# Side-chain swaps in a nanobody modelled against CyaY

The surface covered by the nanobody (VHH) was a face of β-sheet, with its adjoining loops, on the iron-sulfur cluster assembly protein CyaY from Gammaproteobacteria. It offered an exposed tryptophan and small aliphatic side chains, bordered by polar groups. Every structure and binding effect described here was a computed estimate, and none was measured.

Target sequence: MNDTSFELRAEQTLESIVEALEALEALDDTEIDLIDGVLTLEFDDGSQIIMNRQAAANQLWMASPDGPAHFDMRDDGWKNDKTGEDLADALGGALSRKLGSRVAIVI

Starting nanobody: QVQLVESGGGLVQPGRSLRLSCAASGYRVKFYFFAWYRQAPGKQRELVASIYNNGFTDYADSVKGRFTISRDNGKNTVYLQMNSLKPEDTAVYYCNVNPPDYWGQGTQVTVSS

Predicted starting complex, target first:
């Protein structure tokens, strides 16, 4: 097994998320930054969604107005460690609630 | 370069309280994310509590209602208030920040009669 697979997959996942977000017209007024492995979305009202790596747990973490969520690296993607929800679905849900319209994230 | 210094650990009896501090030193360091972890002998390091720069917090189930993470406005210092301490809280407590990923040296907390 390759010990570096978490870091590579986490980086690739965050980059794929940025690409998907930048393609969404609904987010044209949203500031999107990926700096030093931290993805930050800032909305017009100053609220944020933040995603970062937590290497000590082999997880991607998301903080949003809905609260914190921690996603385990799995063979079939990134899954919430309490609910099993897929990371892309959780992010799409958080965006949909924030924007008041349905948003889906495909990565 | 950033250094994290933990303080406030010690030996206490069950049911007592301790307050841990973690001070970051370095030029104008701002935290996006701060966490307390702990590691008991023979166990893996585990998350205790976390706080983001926007105020979001999270806690391990084993400490909810007993521990509180907070930060001081205008300072690079974060606290862990630990109430109703139990023997199973005995561990070395580490603070962690990112980005970038920095760890303190740890402070020992021992809860024993």
């Amino acid at each position: 097994m390759n010990d570096t697979s978490f870091e590579l997959r986490a980086e690739q996942t965050l980059e794929s998320i940025v690409e998907a977000l930048e393609a969404l017209e609904a987010l044209d007024d949203t500031e999107i930054d990926l700096i030093d492995g931290v993805l930050t979305l800032e909305f017009d009202d100053g609220s944020q969604i933040i995603m970062n790596r937590q290497a000590a747990a082999n997880q991607l973490w998301m903080a949003s107005p809905d609260g914190p969520a921690h996603f385990d690296m799995r063979d079939d993607g990134w899954k919430n460690d309490k609910t099993g929800e897929d990371l892309a679905d959780a992010l799409g849900g958080a965006l949909s609630r924030k924007l008041g319209s349905r948003v889906a994230i495909v990565i | 370069q950033v250094q994290l210094v933990e303080s406030g650990g010690g030996l206490v009896q069950p049911g007592r309280s301790l307050r841990l501090s973690c001070a970051a030193s370095g030029y104008r360091v701002k935290f996006y994310f701060f966490a307390w972890y702990r590691q008991a002998p023979g166990k893996q390091r585990e998350l205790v509590a976390s706080i983001y720069n926007n105020g979001f917090t999270d806690y391990a189930d084993s400490v909810k209602g007993r521990f509180t993470i907070s930060r001081d406005n205008g300072k690079n210092t974060v606290y862990l208030q630990m109430n109703s301490l139990k023997p199973e809280d005995t561990a070395v407590y580490y603070c962690n920040v990112n980005p970038p990923d920095y760890w303190g040296q740890g402070t020992q907390v021992t809860v024993s009669s």

Numbering is sequential along each chain, not by an antibody scheme. Target residues are marked as CyaY's, and all others belong to the nanobody. Each round applied its swaps together to the current lead, initially the starting design.

## Round 1: p.Phe31Arg and p.Tyr52Phe

Phe31 in CDR1 had no stable contact. Tyr52 in CDR2 lay against CyaY Ile50, Asn52 and Ala63, hydrogen-bonding to the asparagine. All told, the variant was predicted to bind about as well as the starting design, which remained the lead. Arg31 only grazed the target, while Phe52, lacking the hydroxyl, settled on CyaY Trp61, Met62 and Ala63. Nonpolar packing may have offset the lost bond.

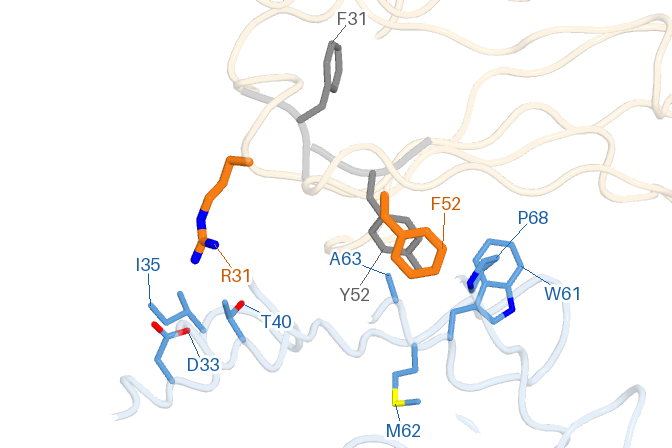
p.Tyr52Phe and p.Phe31Arg with CyaY Asp33, Ile35, Trp61 and Ala63, old side chains in gray, new in orange and target residues in blue. Dashes in these pictures mark polar contacts in a single prediction; the text counts only contacts that most of the models share.

## Round 2: p.Phe33Asn, p.Tyr52Phe and p.Phe56Ile

Phe33 in CDR1 rested on CyaY Gln54 and Trp61, Tyr52 sat as before, and Phe56 in CDR2 covered CyaY Ala63, Ser64 and Pro65. Carrying these swaps, the binder was predicted to bind far better and became the current lead. Asn33 still met CyaY Trp61, Phe52 contacted CyaY Ile50, Trp61 and Ala63, and Ile56 lay on CyaY Ala63, Gly67 and Pro68. Asn54 gained hydrogen bonds to the backbone of CyaY Gln48 and Ala63. Smaller side chains perhaps let CDR2 seat more closely, though no swap was isolated.

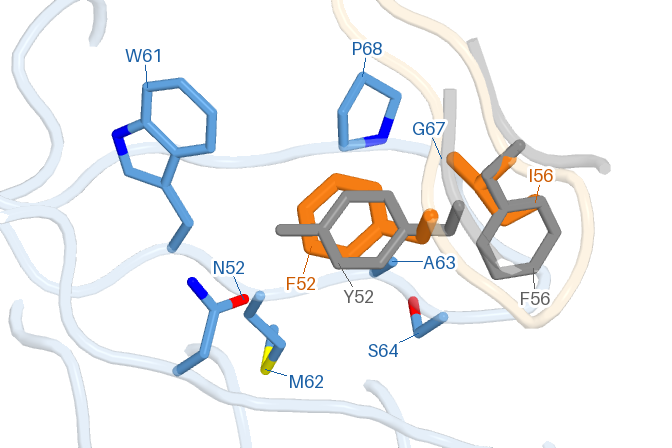
p.Tyr52Phe and p.Phe56Ile with CyaY Trp61, Ala63, Gly67 and Pro68.

## Round 3: p.Asn54Lys, p.Asn96Asp and p.Pro99Gln

Asn54 made those backbone bonds and touched CyaY Ile50. In CDR3, Asn96 hydrogen-bonded to CyaY Gln54, and Pro99 nestled against CyaY Gly37, Val38, Asn52 and Arg53. The modelled variant associated far less readily than the current lead. No reliable binding arrangement emerged, so its contacts were unknown. Disturbing CDR2 and CDR3 together may have removed too much support.

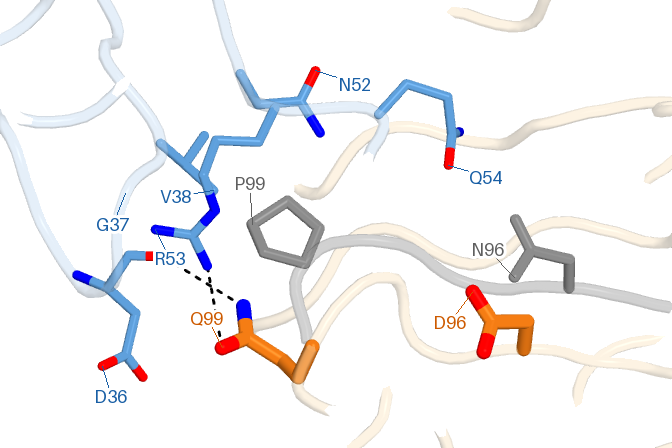
p.Pro99Gln and p.Asn96Asp with CyaY Val38, Asn52, Arg53 and Gln54.

## Round 4: p.Asn54Met, p.Asn96Asp and p.Pro99Leu

The same bonding asparagines and packed proline were exchanged, with hydrophobic residues now at 54 and 99. These swaps made predicted binding much weaker. The complex was again unresolved. Methionine could not reproduce an amide's hydrogen bonds, and leucine lacked proline's rigidity, although the recurring Asp96 might also have contributed.

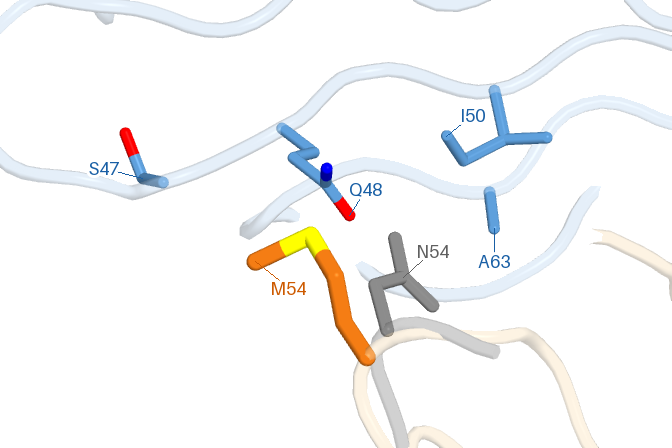
p.Asn54Met with CyaY Gln48, Ile50 and Ala63.

## Round 5: p.Asn53Trp, p.Asp58Phe and p.Asn96His

In CDR2, Asn53 brushed CyaY Ile50, while Asp58 rested on CyaY Pro68 and hydrogen-bonded to CyaY His70. Asn96 bonded to CyaY Gln54. Applied to the current lead, the swaps strongly disfavored modelled binding. No dependable placement was found; the rings plausibly added bulk where small polar groups had fitted.

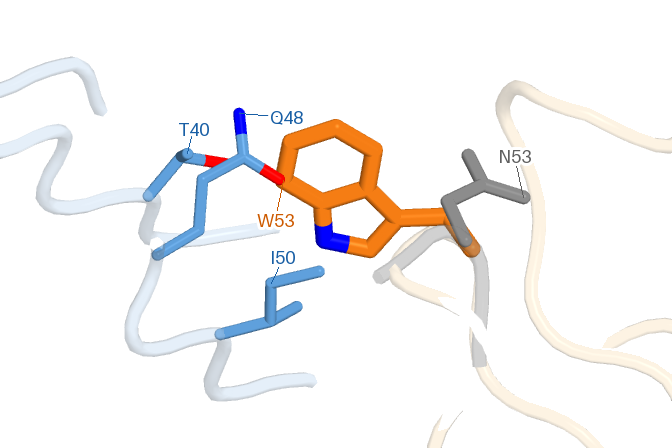
p.Asn53Trp, laid onto the earlier design's pose, with CyaY Thr40, Gln48 and Ile50.

## Round 6: p.Phe31Tyr and p.Pro99Tyr

Phe31 still had no lasting partner, whereas Pro99 sat against CyaY Gly37, Val38, Asn52 and Arg53. Overall, the variant was expected to bind much more weakly. Tyr31 stayed unengaged, and Tyr99 lay on CyaY Asp36 and Arg53. Tyr32 gained a bond to CyaY Asp36, but Asn33 left CyaY Trp61 and Asn98 lost contacts with CyaY Asn52 and Gln54. The larger ring at 99 may have displaced CDR3.

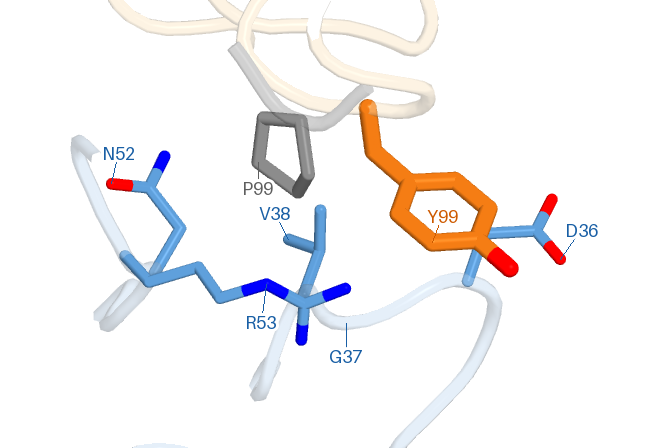
p.Pro99Tyr with CyaY Asp36, Val38, Asn52 and Arg53.

## Round 7: p.Ser50Asp, p.Asn53Asp and p.Pro99Leu

Ser50 in CDR2 touched CyaY Trp61, Asn53 skimmed CyaY Ile50, and Pro99 occupied its niche by CyaY Val38. With these swaps, the binder was predicted to fare far worse than the current lead. Its position was uncertain. Carboxylates beside nonpolar surface are costly to desolvate, which may have compounded the loss of proline.

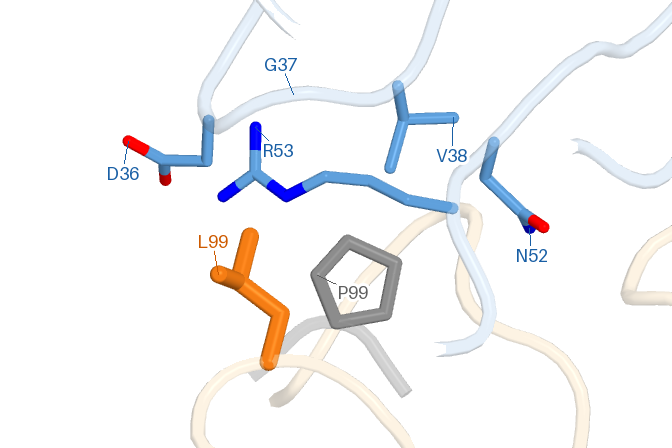
p.Pro99Leu with CyaY Gly37, Val38, Asn52 and Arg53.

## Round 8: p.Phe31Ser and p.Ser50Asp

Phe31 lacked a steady contact, and Ser50 leaned on CyaY Trp61. The variant was computed to associate much less readily. Ser31 grazed CyaY Val38. Asp50 kept the tryptophan contact and bonded to CyaY His70, but Asn54 lost its bonds to the target backbone. The new interaction may have come at the expense of CDR2's seating.

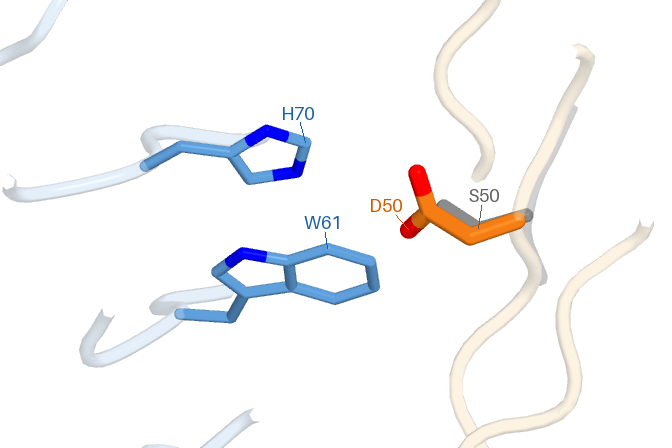
p.Ser50Asp with CyaY Trp61 and His70.

## Round 9: p.Phe31Tyr and p.Asn33Tyr

Phe31 was unengaged, while Asn33 lay against CyaY Trp61. The paired tyrosines weakened predicted binding greatly. No convincing complex formed in the model. Restoring a ring at 33 may have undone the fit reached in round 2, although the starting design had accommodated phenylalanine there.

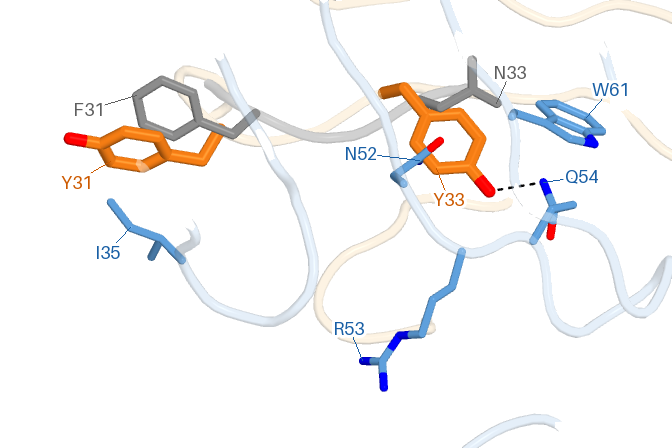
p.Asn33Tyr and p.Phe31Tyr with CyaY Ile35, Gln54 and Trp61.

## Round 10: p.Asp58Leu and p.Asn98Val

Asp58 engaged CyaY Pro68 and His70. Asn98 in CDR3 bonded through its backbone to CyaY Asn52, bonded to CyaY Gln54 and touched CyaY Ala55. Introduced into the current lead, the swaps heavily disfavored predicted binding. Docking was indeterminate, possibly because neither aliphatic side chain could hydrogen-bond.

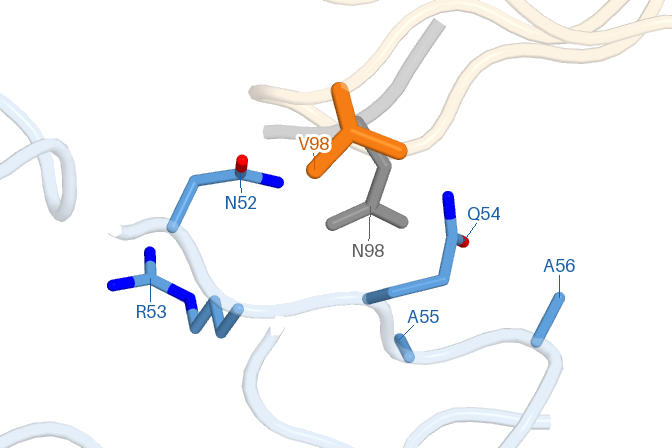
p.Asn98Val, laid onto the earlier design's pose, with CyaY Asn52, Gln54 and Ala55.

## Round 11: p.Asn33Asp, p.Ser50Thr and p.Asn98Val

Asn33 and Ser50 both touched CyaY Trp61, and Asn98 bonded to CyaY Asn52 and Gln54. In sum, the variant was predicted to bind far more weakly. It had no well-defined placement. Charge and branching beside the tryptophan, or valine's lack of polarity, could have been responsible.

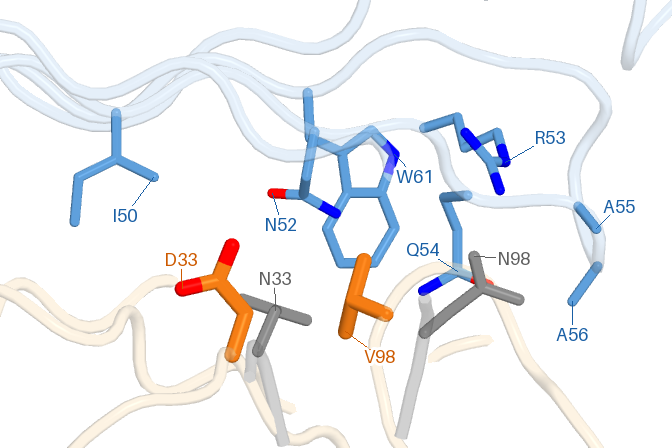
p.Asn98Val and p.Asn33Asp, laid onto the earlier design's pose, with CyaY Asn52, Gln54 and Trp61.

## Round 12: p.Asn54Val and p.Pro99Tyr

Asn54 gripped the backbone of CyaY Gln48 and Ala63, and Pro99 adjoined CyaY Gly37 and Val38. Bearing both swaps, the binder was expected to bind much worse. The model could not place it reliably. Valine removed a bonding amide, presumably adding to the disturbance seen with Tyr99 in round 6.

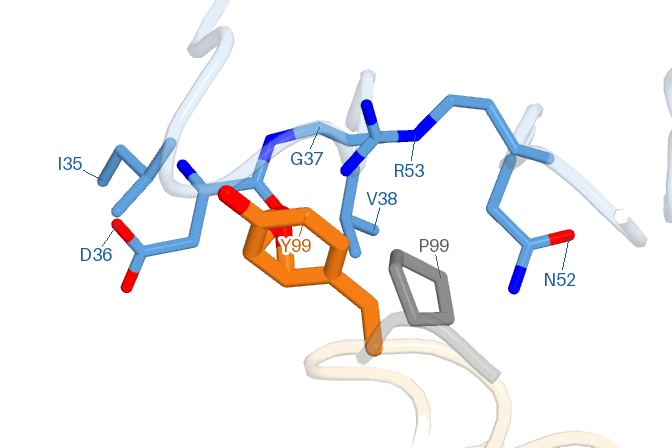
p.Pro99Tyr with CyaY Asp36, Gly37, Val38 and Arg53.

## Round 13: p.Phe52Tyr, p.Asn54Ser and p.Asn96Thr

Phe52 covered CyaY Ile50, Trp61 and Ala63, Asn54 held the target backbone, and Asn96 bonded to CyaY Gln54. Predicted association was far poorer than for the current lead. No trustworthy contacts emerged. Since tyrosine and phenylalanine at 52 had appeared comparable in round 1, the shorter reach of serine and threonine was a plausible cause.

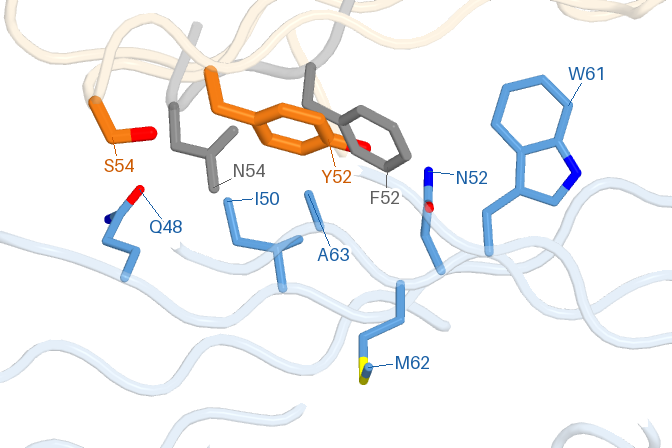
p.Phe52Tyr and p.Asn54Ser with CyaY Gln48, Ile50, Trp61 and Ala63.

## Round 14: p.Ser50Phe, p.Asn98His and p.Pro99Arg

Ser50 met CyaY Trp61, while Asn98 and Pro99 lined the stretch from CyaY Asn52 to Ala55. The swaps made modelled binding much weaker. The binding mode was left undetermined. All three enlarged residues already touching the target, suggesting crowding, and Arg99 risked repulsion from CyaY Arg53.

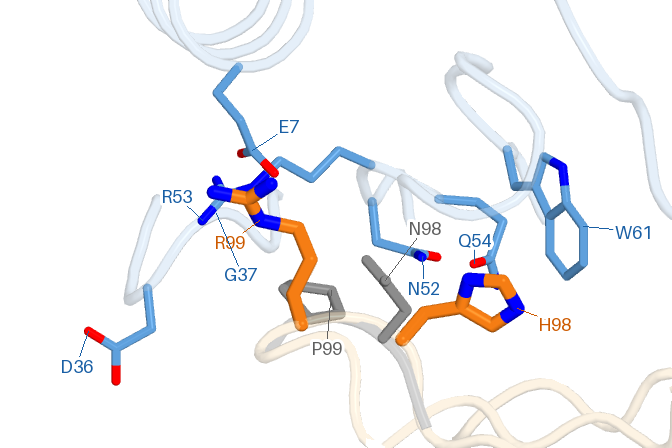
p.Pro99Arg and p.Asn98His, laid onto the earlier design's pose, with CyaY Asn52, Arg53 and Gln54.

## Round 15: p.Phe31Arg and p.Asn98Ser

Phe31 had no consistent contact, and Asn98 bonded to CyaY Asn52 and Gln54. Applied to the current lead, the pair favored predicted binding and was carried forward. Arg31 formed a salt bridge with CyaY Asp33 and lay along CyaY Ile35 and Val38, bonding to their backbone. Ser98 bonded to the backbone of CyaY Arg53. Arg28 also paired with CyaY Asp36, and Tyr37 bonded to CyaY Gln54. Arginine had barely engaged in round 1, so its contribution probably depended on the surrounding swaps.

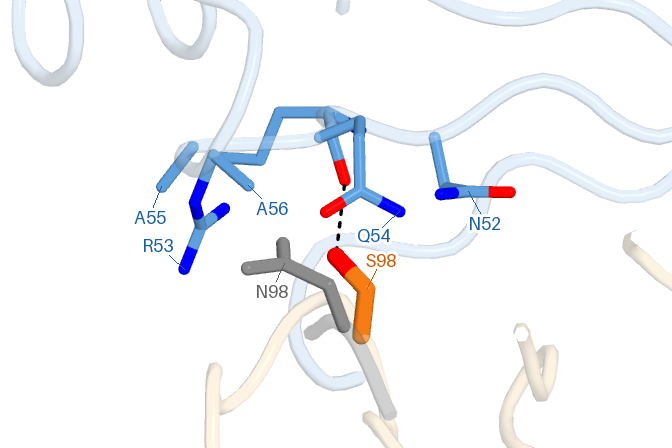
p.Asn98Ser with CyaY Asn52, Arg53 and Gln54.

## Round 16: p.Arg31Tyr, p.Asn54Pro and p.Ile56Val

Arg31 engaged CyaY Asp33, Ile35 and Val38, Asn54 bonded to the backbone of CyaY Gln48 and Ala63, and Ile56 covered CyaY Ala63, Gly67 and Pro68. Altogether, the variant was predicted to bind far more weakly. No credible arrangement was obtained. Proline, which donates no hydrogen bonds, may have distorted CDR2 while its neighbor at 56 lost packing surface and CDR1 lost a charge.

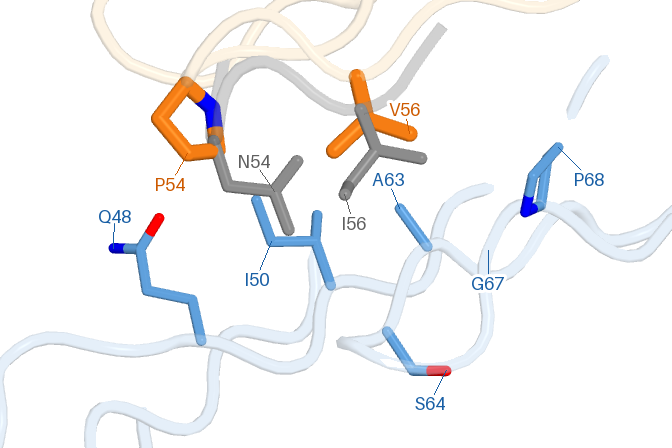
p.Ile56Val and p.Asn54Pro with CyaY Gln48, Ala63, Gly67 and Pro68.

## Round 17: p.Arg28Ile and p.Asn53Ala

Arg28 in CDR1 formed a salt bridge with CyaY Asp36, and Asn53 lightly touched CyaY Ile50. Carrying these swaps, the binder was predicted to bind better and became the current lead. Ile28 made no stable contact, and Ala53 remained marginal. Tyr32 gained a hydrogen bond to CyaY Asp36, while Arg31 lost its salt bridge. These contacts did not readily explain the gain, but suggested that the salt bridges were dispensable.

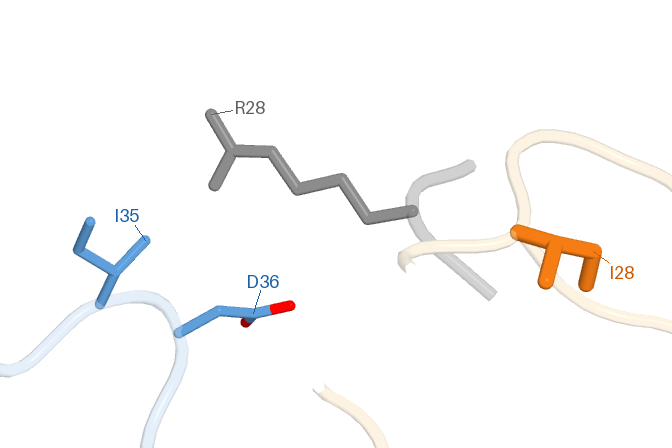
p.Arg28Ile with CyaY Ile35 and Asp36.

## Round 18: p.Asn33Tyr and p.Ser98Arg

Asn33 rested on CyaY Trp61, and Ser98 now hydrogen-bonded to CyaY Gln54. The modelled variant associated far less readily than the current lead. Its orientation was unresolved. Both replacements were much larger, consistent with limited room at these positions.

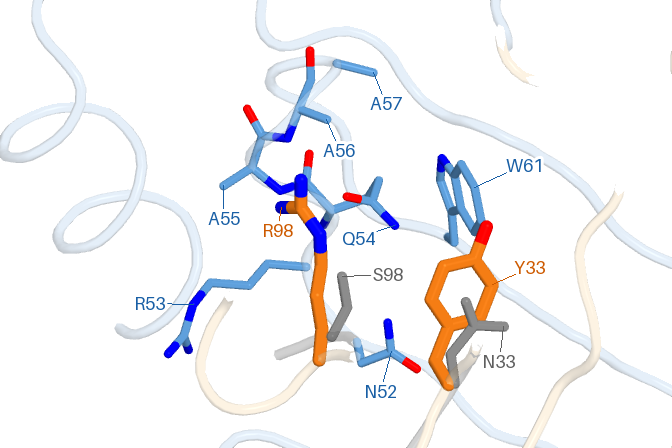
p.Ser98Arg and p.Asn33Tyr, laid onto the earlier design's pose, with CyaY Arg53, Gln54 and Trp61.

## Round 19: p.Ser50Asn and p.Pro99Trp

Ser50 touched CyaY Trp61, and Pro99 fitted against CyaY Gly37, Val38, Asn52 and Arg53. The swaps made predicted binding much weaker. Asn50 retained its contact, but Trp99 lay on CyaY Asp36 and Arg53, and Ser98 lost its bond to CyaY Gln54. As in round 6, a large ring seemed unable to occupy proline's niche.

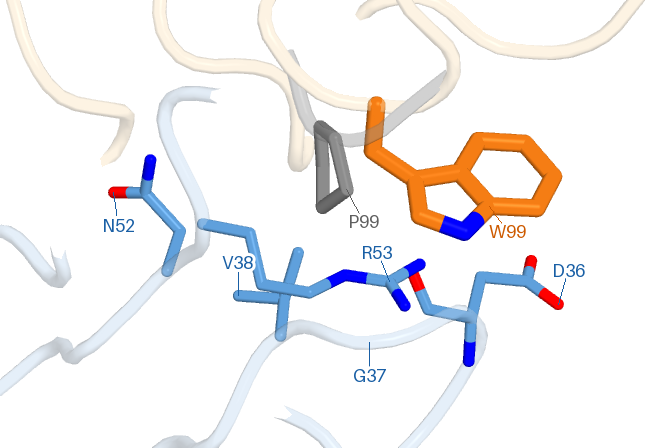
p.Pro99Trp with CyaY Asp36, Val38, Asn52 and Arg53.

## The resulting design and the preferences of CyaY

The best design came from round 17 and carried p.Arg28Ile, p.Phe31Arg, p.Phe33Asn, p.Tyr52Phe, p.Asn53Ala, p.Phe56Ile and p.Asn98Ser. It was predicted to bind far better than the starting nanobody, with a confidently modelled interface.

Final nanobody: QVQLVESGGGLVQPGRSLRLSCAASGYIVKRYNFAWYRQAPGKQRELVASIFANGITDYADSVKGRFTISRDNGKNTVYLQMNSLKPEDTAVYYCNVSPPDYWGQGTQVTVSS

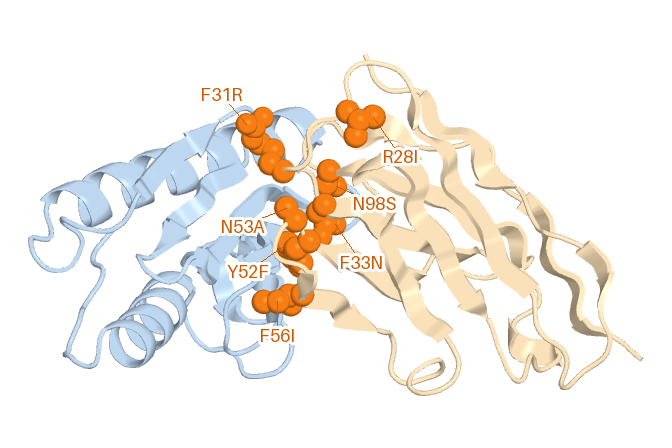
The whole final complex, with CyaY in pale blue, the nanobody in pale orange and side chains differing from the start as orange spheres.

The predictions favored nonpolar cover of CyaY Ile50, Trp61, Ala63 and Pro68, supplied by Phe52, Ile56 and framework Leu47, with compact, neutral Asn33 and Ser50 beside the tryptophan. Around this patch they favored short hydrogen-bonding side chains: Asn54 for the backbone of CyaY Gln48 and Ala63, Asp58 for CyaY His70, and Asn96 and Ser98 for CyaY Gln54. Pro99 suited the niche by CyaY Gly37 and Val38. At the margins, Arg31 lay on CyaY Ile35 and Val38, Tyr32 bonded to CyaY Asp36, and framework Tyr37 and Trp103 covered CyaY Ala56.

Because swaps always came in groups, each individual preference remained an inference. On that basis, the predictions argued against replacing Asn54, Asp58, Asn96 or Pro99, enlarging residue 50, placing bulky or nonpolar groups at 98, and putting aromatic rings at 33 or carboxylates at 33 or 50. They favored preserving this close fit over adding bulk or peripheral salt bridges.